The target was the bacterial small ribosomal subunit protein uS8: MTTDPIADMLTQIRNAIAVKKSEISLRHSMLKENLANVFEHEGWIKKVEATGDGTQKMLRLELRYSPNGSPSITGIKRVSKPGQRIYARVSEIPKLRVGIGATIISTSRGLMTDKQARQAKVGGEVICQIW

The starting binder was a 122-residue nanobody: QVQLQESGGGLVQAGGSLRLSCAAAGRTIRIYFMGWFRQAPGKEREFVGTMDWDDGSAYYADSVKGRFIISRDNAKNTVYLQMNSLKPEDTAVYYCAALARRTSSRYLRAYWGQGTQVTVSS

Predicted complex (target, then binder):
């Protein structure tokens, strides 16, 4: 259950949206923060903020809702998992848009969307899809 | 080798219906998403809808919500597109697409069919 911290993060976001929470708080890690920063920059969450110090450091995510109450995030799917990592080559990046939203890819240049990875001409590990 | 085979296109009057199907040939494939795109003459290819192959959830472009329904047959690796209340602006070549990998590979690829023409006359 804790063997995939990213899957746990995505589940917590999904659950929080289902009950219309304004924010969630997670155990901090750089990977979670980097992923949340991508979500914030792309507009899926309102704000990400590291709080606290040392071993009690937390990551606070403010969730985004439209004026009518609809969440910005409709769905999130974990793709690569610790037990089975999934990758995309540079040549396949432009072709990954089989759905709506974005595919998040871990590259040698950091976490980014499929659109950014296409522009940067890098491939990498397919972390998740968000829409 | 993974191949996608579309069928079911044709000519239909506005307000009518058509059902497209697309089968993925190959027993060694792991499908993540399978769905539909379309391209009208002189336009860019646009998303129509897709299905998460793990849980069967379907997601649609706003332009087709409520009119188009995606369904599947898991045993045959086949996705369907039921198109209702068709409009002339739905005229396009419809492409089946799958986000998948061969089970012997850890590399994700997009597979595309050859397309099937749908023409909606006014």
């Amino acid at each position: 259950m804790t063997t995939d911290p990213i899957a746990d993060m995505l589940t917590q976001i999904r659950n929080a949206i289902a009950v219309k929470k304004s924010e969630i708080s997670l155990r901090h890690s750089m990977l979670k923060e980097n992923l949340a920063n991508v979500f914030e920059h792309e507009g899926w969450i309102k704000k990400v903020e590291a709080t606290g110090d040392g071993t009690q450091k937390m990551l606070r995510l403010e969730l985004r809702y439209s004026p009518n109450g609809s969440p910005s995030i409709t769905g999130i799917k974990r793709v690569s998992k610790p037990g089975q990592r999934i990758y995309a080559r540079v040549s396949e990046i432009p072709k990954l848009r089989v759905g709506i939203g974005a595919t998040i890819i871990s590259t040698s240049r950091g976490l980014m969307t499929d659109k950014q990875a296409r522009q940067a001409k890098v491939g990498g590990e397919v972390i998740c899809q968000i829409w | 080798q993974v191949q996608l085979q579309e069928s079911g296109g044709g000519l239909v009057q506005a307000g009518g219906s058509l059902r497209l199907s697309c089968a993925a040939a190959g027993r060694t494939i792991r499908i993540y998403f399978m769905g539909w795109f379309r391209q009208a003459p002189g336009k860019e290819r646009e998303f129509v809808g897709t299905m998460d192959w793990d849980d069967g959830s379907a997601y649609y472009a706003d332009s087709v919500k409520g009119r188009f329904i995606i369904s599947r047959d898991n045993a045959k690796n086949t996705v369907y597109l039921q198109m209702n209340s068709l409009k002339p602006e739905d005229t396009a070549v419809y492409y089946c697409a799958a986000l998948a990998r061969r089970t012997s590979s850890r590399y994700l690829r997009a597979y595309w069919g050859q397309g099937t023409q749908v023409t909606v006359s006014s």

The site combined exposed hydrophobic residues of the target (L96, V98, I100, W131), a strand around Y87, and the charges of K77, R89 and E92. At the start, the binder's CDR1 and CDR2 met target K77 and W131, framework phenylalanines covered target V98, and CDR3 formed backbone hydrogen bonds with target Y87. Numbering is sequential along each chain and follows no antibody scheme.

All structures and changes in binding described here were computed, and none was measured.

## Mutant 1: positions 54 and 101

D54→E + R101→K ranked far lower than the starting design. In CDR2, glutamate kept the salt bridge to target K77. In CDR3, lysine still lay against target I86 but lost arginine's hydrogen bond to Q84, which binder R30 took up. Binder L99 also left target V98. The missing guanidinium group may have mattered, though neither edit was tested alone.

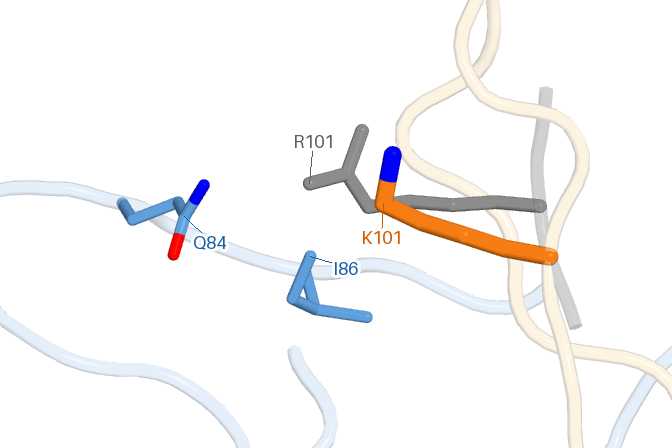
R101→K is shown beside target Q84 and I86, with the old side chain gray, the new one orange and target residues blue. Each close-up shows one of several predicted models, with close polar atoms joined by dashes; some don't hold up in repeat predictions, and the text doesn't count them.

## Mutant 2: positions 33 and 102

F33→P + R102→G was a far poorer predicted binder than the start and could not be placed reliably on the target. In CDR1, F33 had covered target K77, Q129 and W131, whereas R102 in CDR3 had made no lasting contact. Losing the ring was a plausible cause, although proline and glycine could also have reshaped their loops.

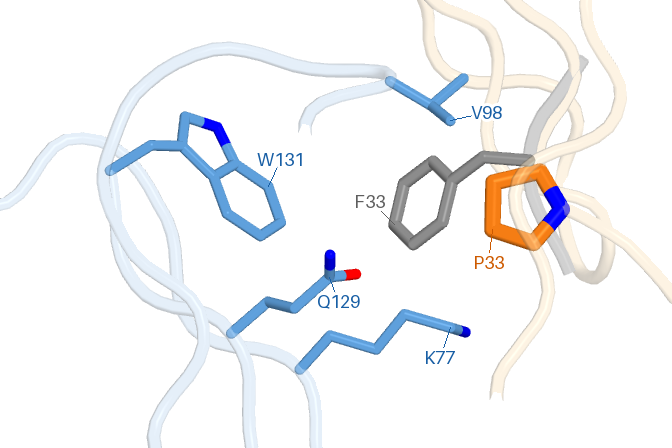
F33→P is laid onto the earlier pose, near target K77, V98, Q129 and W131.

## Mutant 3: positions 52, 106 and 107

By the score, D52→Y + R106→D + Y107→F was far inferior to the start. No dependable pose emerged. Tyrosine removed a CDR2 charge that had paired with target K77. In CDR3, R106 had bonded to target Y87 through its backbone, and phenylalanine retained the ring that had met target Y87, A88 and R89, so the cost of those edits was less obvious.

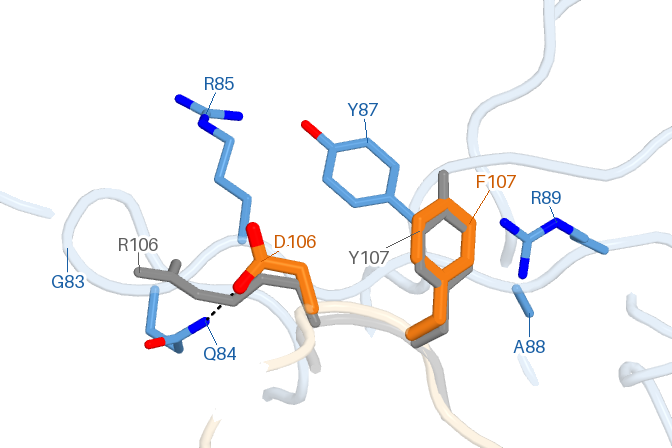
R106→D + Y107→F appears with target Q84, R85, Y87 and R89.

## Mutant 4: positions 52 and 57

D52→E + S57→R ranked higher than the start and became the best design so far. Both edits lay in CDR2. Glutamate kept the salt bridge to target K77 and also reached W131, while the arginine only grazed target T74. Binder F33 traded target K77 for G99 and I100, and binder T50 also gained I100. The longer acid may have allowed closer hydrophobic packing, but the gain belonged to the pair.

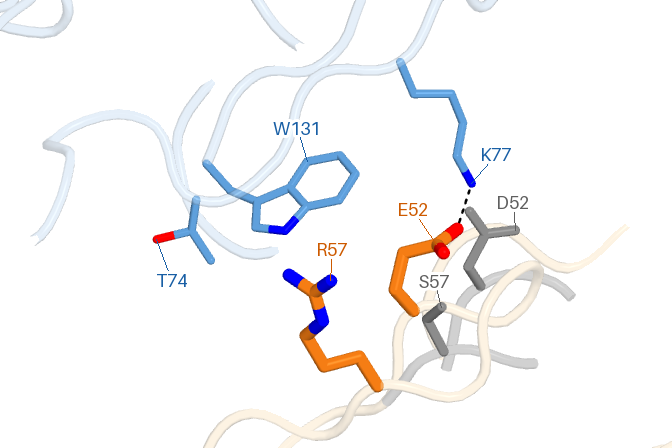
D52→E + S57→R is drawn with target T74, K77 and W131.

## Mutant 5: positions 33, 52 and 108

F33→L + E52→W + L108→I ranked far lower than mutant 4. Binder L33 touched only target V98, giving up G99, I100, Q129 and W131. The new tryptophan rested on target K77, Q129 and W131 but could form no salt bridge. In CDR3, isoleucine kept the backbone bond to target Y87 while shifting from L96 and V126 to I86 and A88. The new contacts apparently did not make up for the old.

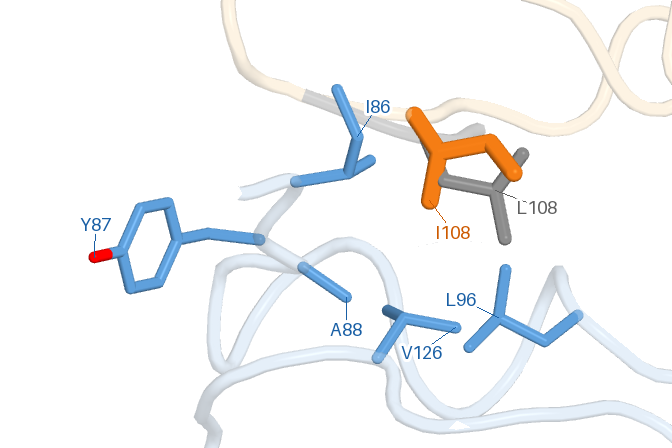
L108→I is shown among target I86, Y87, A88, L96 and V126.

## Mutant 6: positions 33, 97 and 108

F33→A + A97→S + L108→E gave a far poorer predicted binder than mutant 4, with no trustworthy pose. Alanine removed the CDR1 ring, serine added polarity where CDR3 had met target V98, and glutamate put a charge where leucine had lain against target L96 and V126. Any of these could have weakened the hydrophobic contact.

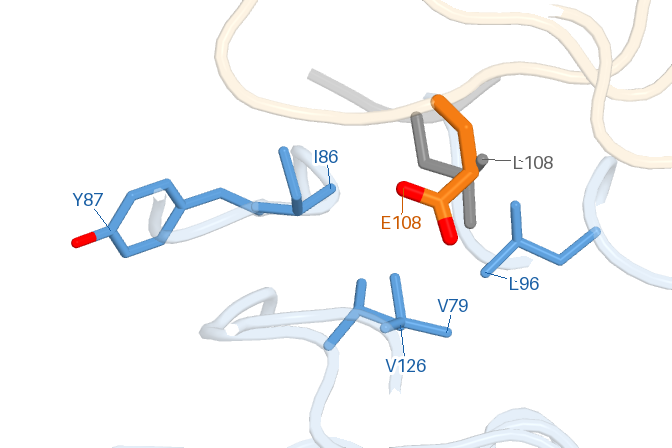
L108→E is overlaid on the earlier pose beside target I86, Y87, L96 and V126.

## Mutant 7: positions 33 and 59

F33→Y + Y59→H was far inferior to mutant 4 by the score, and its placement was uncertain. Both original rings had contacted target I100 and W131, and Y59 in CDR2 had also hydrogen-bonded to W131. An added hydroxyl at 33 may have fitted poorly, or the smaller histidine may have fallen short. Keeping both positions aromatic was not enough.

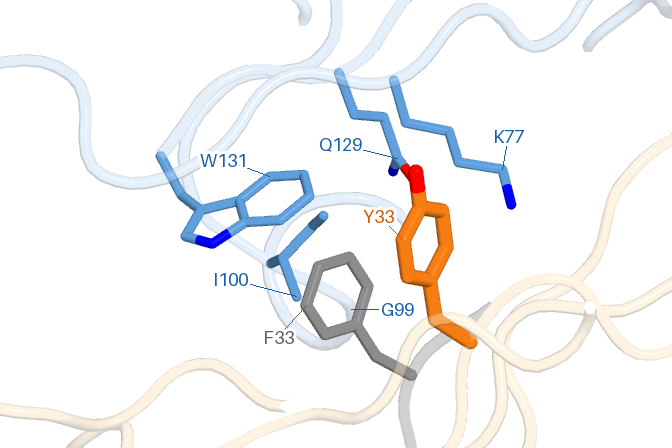
F33→Y appears beside target K77, G99, I100, Q129 and W131.

## Mutant 8: positions 59 and 98

With Y59→P + A98→P, the design ranked far lower than mutant 4 and had no convincing pose. The first edit removed the ring that had covered target T74, I100 and W131. Binder A98 in CDR3 had only brushed target V98, but proline lacks a backbone NH and could have disturbed the nanobody's fold at either position.

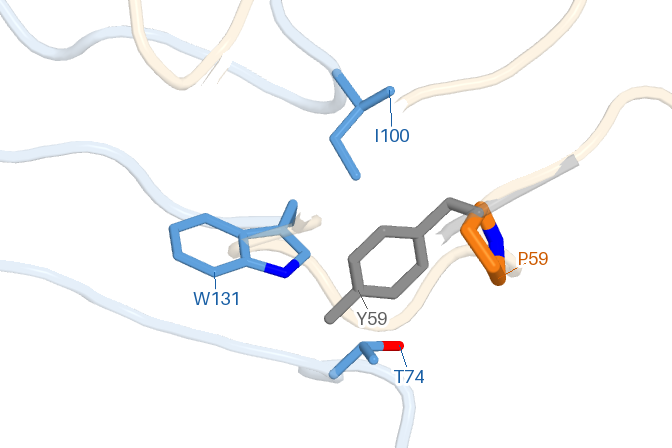
Y59→P is laid onto the earlier pose with target T74, I100 and W131.

## Mutant 9: positions 33 and 108

F33→E + L108→P was a far poorer predicted binder than mutant 4. Its pose was unresolved, leaving only the old contacts as a guide. An acid replaced the ring next to target I100 and W131, and proline probably disrupted both the backbone pairing with target Y87 and the packing against L96 and V126.

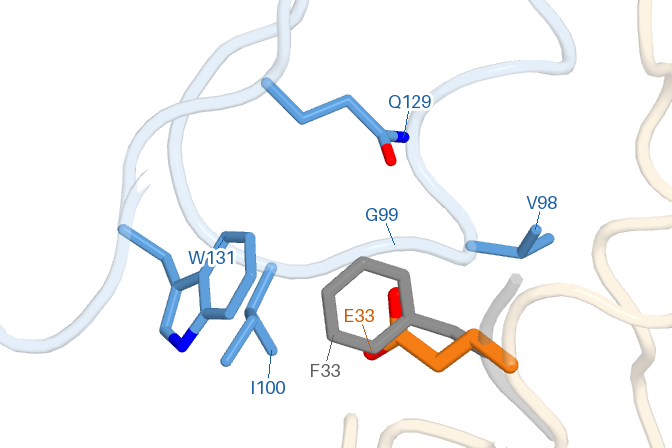
F33→E is overlaid on the earlier pose near target V98, I100, Q129 and W131.

## Mutant 10: positions 54, 107 and 109

D54→E + Y107→D + R109→T was superior to mutant 4 by the score and became the best design so far, carrying five edits in all. Binder E54 kept the salt bridge to target K77. In CDR3, D107 gave up tyrosine's contacts with target Y87 and A88 but formed a salt bridge with R89, and binder T109 stayed against target E92 with a hydrogen bond in place of a salt bridge.

The new charge pair was a plausible source of the gain, though it was not isolated. Since D54→E was tolerated here, R101→K became the likelier cause of mutant 1's drop.

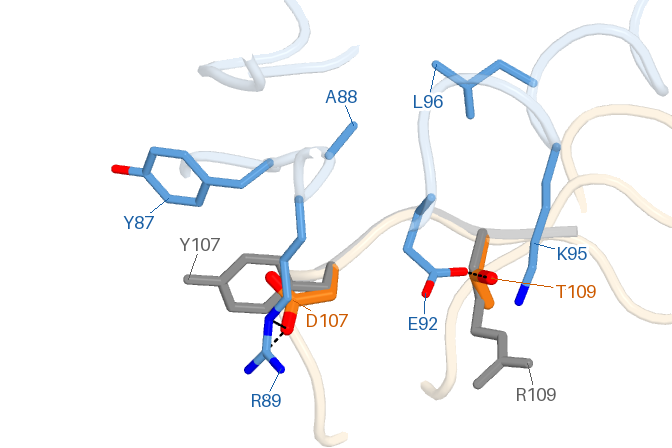
Y107→D + R109→T is shown with target Y87, A88, R89, E92 and K95.

## Mutant 11: positions 101 and 106

R101→G + R106→N ranked far lower than mutant 10 and yielded no reliable complex. Glycine removed the side chain that had hydrogen-bonded to target Q84 and leaned on I86, and it may have loosened CDR3. Asparagine could in principle have kept the backbone bond to target Y87, which tentatively pointed to position 101.

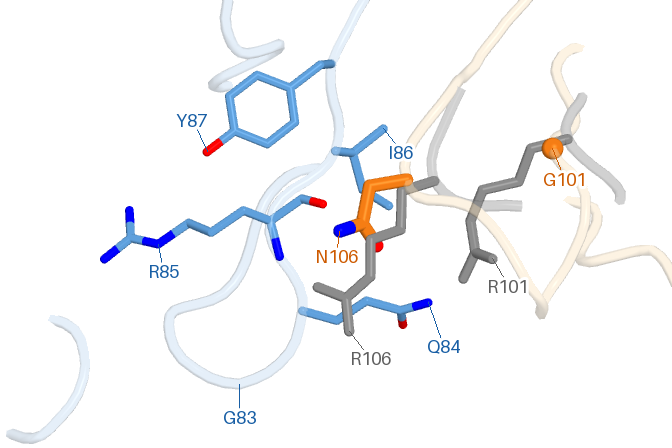
R101→G + R106→N is drawn beside target G83, Q84, R85, I86 and Y87.

## Mutant 12: positions 97 and 108

Against mutant 10, A97→E + L108→T was far inferior by the score. The binder could not be positioned with confidence. A larger, charged residue replaced the alanine against target V98, and a shorter, polar one replaced the leucine against target L96 and V126. Neither seemed suited to those nonpolar neighbours.

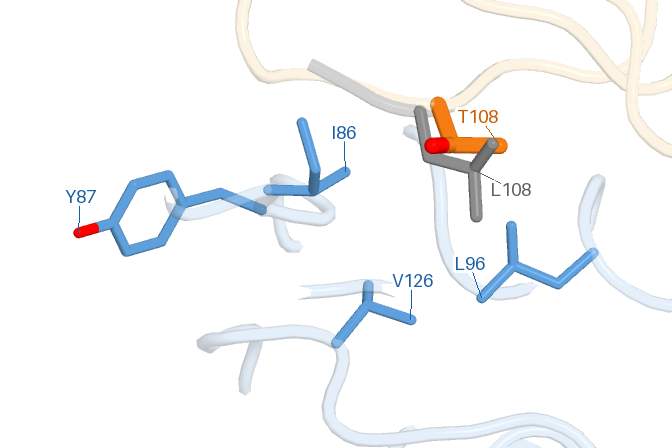
L108→T is laid onto the earlier pose among target I86, Y87, L96 and V126.

## Mutant 13: positions 97, 107 and 109

A97→V + D107→N + T109→S made a far poorer predicted binder than mutant 10. Neutral asparagine lost the salt bridge to target R89, and serine lost the hydrogen bond to target E92. Valine, despite its extra bulk, only skimmed target V98, which binder A110 and W112 also left. Together, these modest edits appeared to loosen the hold of CDR3.

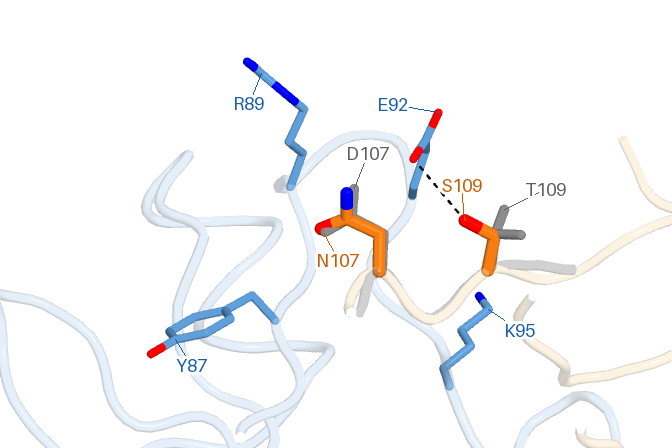
D107→N + T109→S appears with target Y87, R89, E92 and K95.

## Mutant 14: positions 98, 101 and 108

A98→V + R101→V + L108→R ranked far lower than mutant 10 and adopted a different pose. Binder R108 paired with target E42, abandoning Y87, L96 and V126. The valine at 101 held no steady contact, and the one at 98 only grazed target I100. The new salt bridge apparently could not compensate for the lost CDR3 contacts.

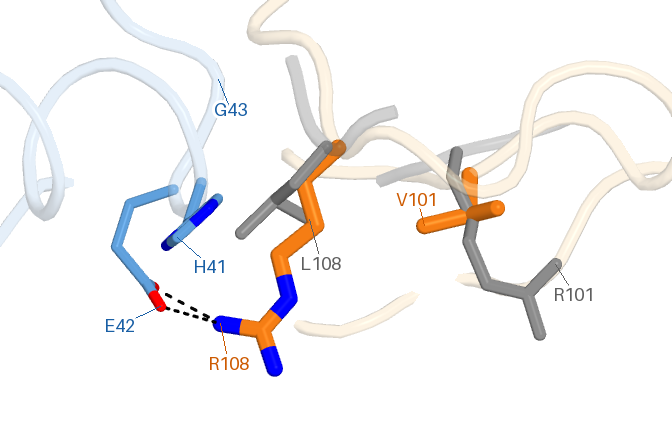
R101→V + L108→R is shown with target H41, E42 and G43, with the old binder laid onto the new pose.

## Mutant 15: positions 55 and 59

By the score, D55→F + Y59→L was far inferior to mutant 10. There, D55 in CDR2 had formed a salt bridge with target K77. Phenylalanine found no stable partner, and binder E54 lost its own bridge too. Leucine still contacted target I100 and W131 but lacked tyrosine's hydrogen bond, so lost polar interactions were the likely cost.

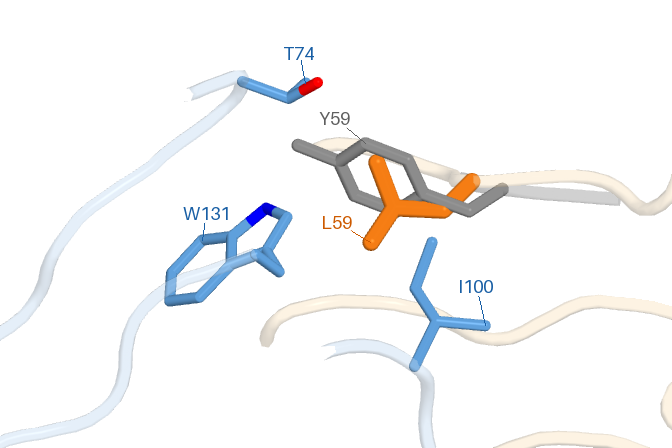
Y59→L is drawn with target T74, I100 and W131.

## Mutant 16: positions 55 and 59

D55→L + Y59→H was a far poorer predicted binder than mutant 10, with no credible pose. Leucine could not pair with the charge of target K77, and histidine may not have matched tyrosine's reach to target I100 and W131. As in mutant 7, Y59→H came with another edit, so its share remained unknown.

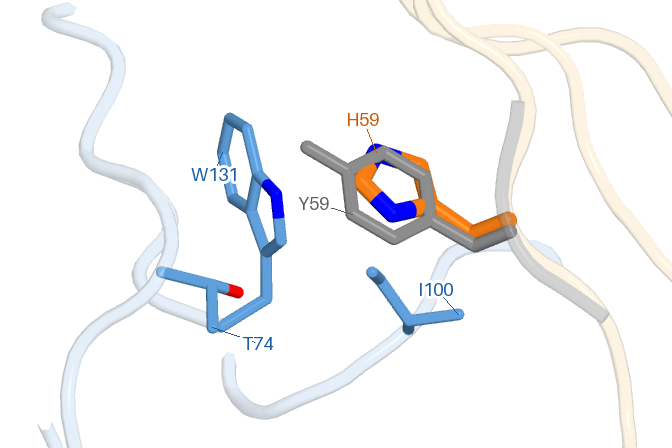
Y59→H appears beside target T74, I100 and W131.

## Mutant 17: positions 108 and 109

L108→E + T109→V ranked far lower than mutant 10, and its binding geometry was uncertain. The edits put a charge where leucine had met target L96 and V126, and removed the hydroxyl from the residue that had hydrogen-bonded to target E92. Both probably mismatched the local polarity.

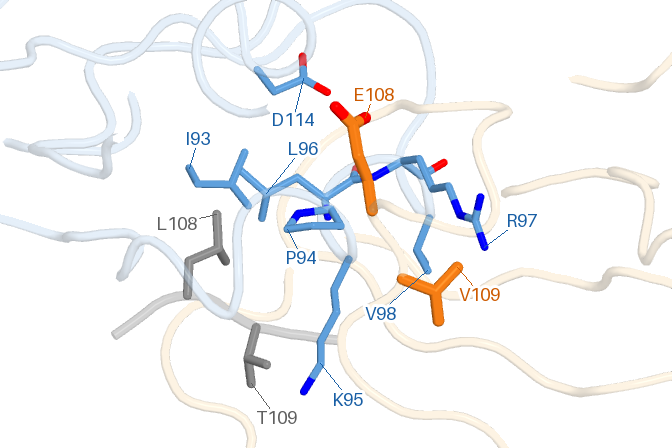
L108→E + T109→V is overlaid on the earlier pose near target P94, K95, L96, R97 and V98.

## Mutant 18: positions 32 and 55

Y32→F + D55→Q was far inferior to mutant 10 by the score. In CDR1, phenylalanine kept target V79 and added K77, but glutamine lost the salt bridge to that lysine. Binder F33 left target I100, and binder R30 approached the like charge of target K81. These changes may have outweighed new packing by binder L99 and R106.

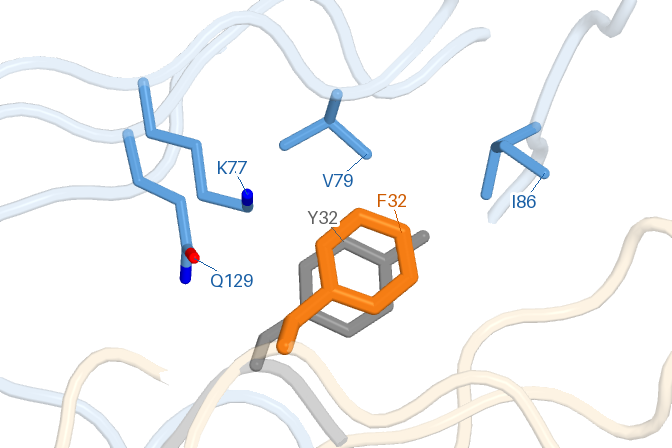
Y32→F is shown with target K77, V79, I86 and Q129.

## The final design and what the target wants

Mutant 10 was the best design overall. With D52→E + D54→E + S57→R + Y107→D + R109→T, it ranked far higher than the start and had a confidently predicted interface.

Its sequence was: QVQLQESGGGLVQAGGSLRLSCAAAGRTIRIYFMGWFRQAPGKEREFVGTMEWEDGRAYYADSVKGRFIISRDNAKNTVYLQMNSLKPEDTAVYYCAALARRTSSRDLTAYWGQGTQVTVSS

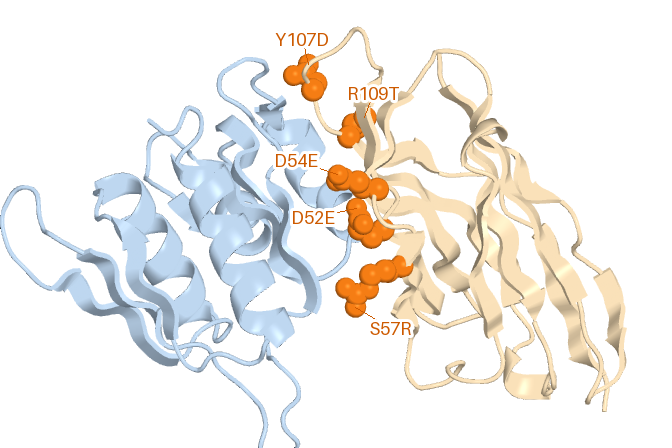
The whole final complex is shown with the target pale blue, the binder pale orange and the side chains that differ from the start as orange spheres.

The predictions favored a hydrophobic centre, with binder F33 and Y59 against target I100 and W131, binder L108 against target L96 and V126, and a small A97 joining framework F37 and W112 around target V98. In CDR3, they favored backbone pairing of positions 106 and 108 with target Y87, and an arginine at 101 reaching target Q84 and I86.

Around that centre, they favored complementary polar groups. Acids at binder 54 and 55 paired with target K77, while E52, which had bridged to that lysine in mutant 4, ended up resting on target W131. An aspartate at 107 matched target R89, and a threonine at 109 hydrogen-bonded to target E92.

The predictions disfavored charges or prolines in the hydrophobic centre and neutral replacements for the acids. Even conservative swaps at 33, 59, 101 and 108 appeared only in mutants that ranked far lower. Because every mutant combined edits, these preferences were better supported as a pattern than for any single residue.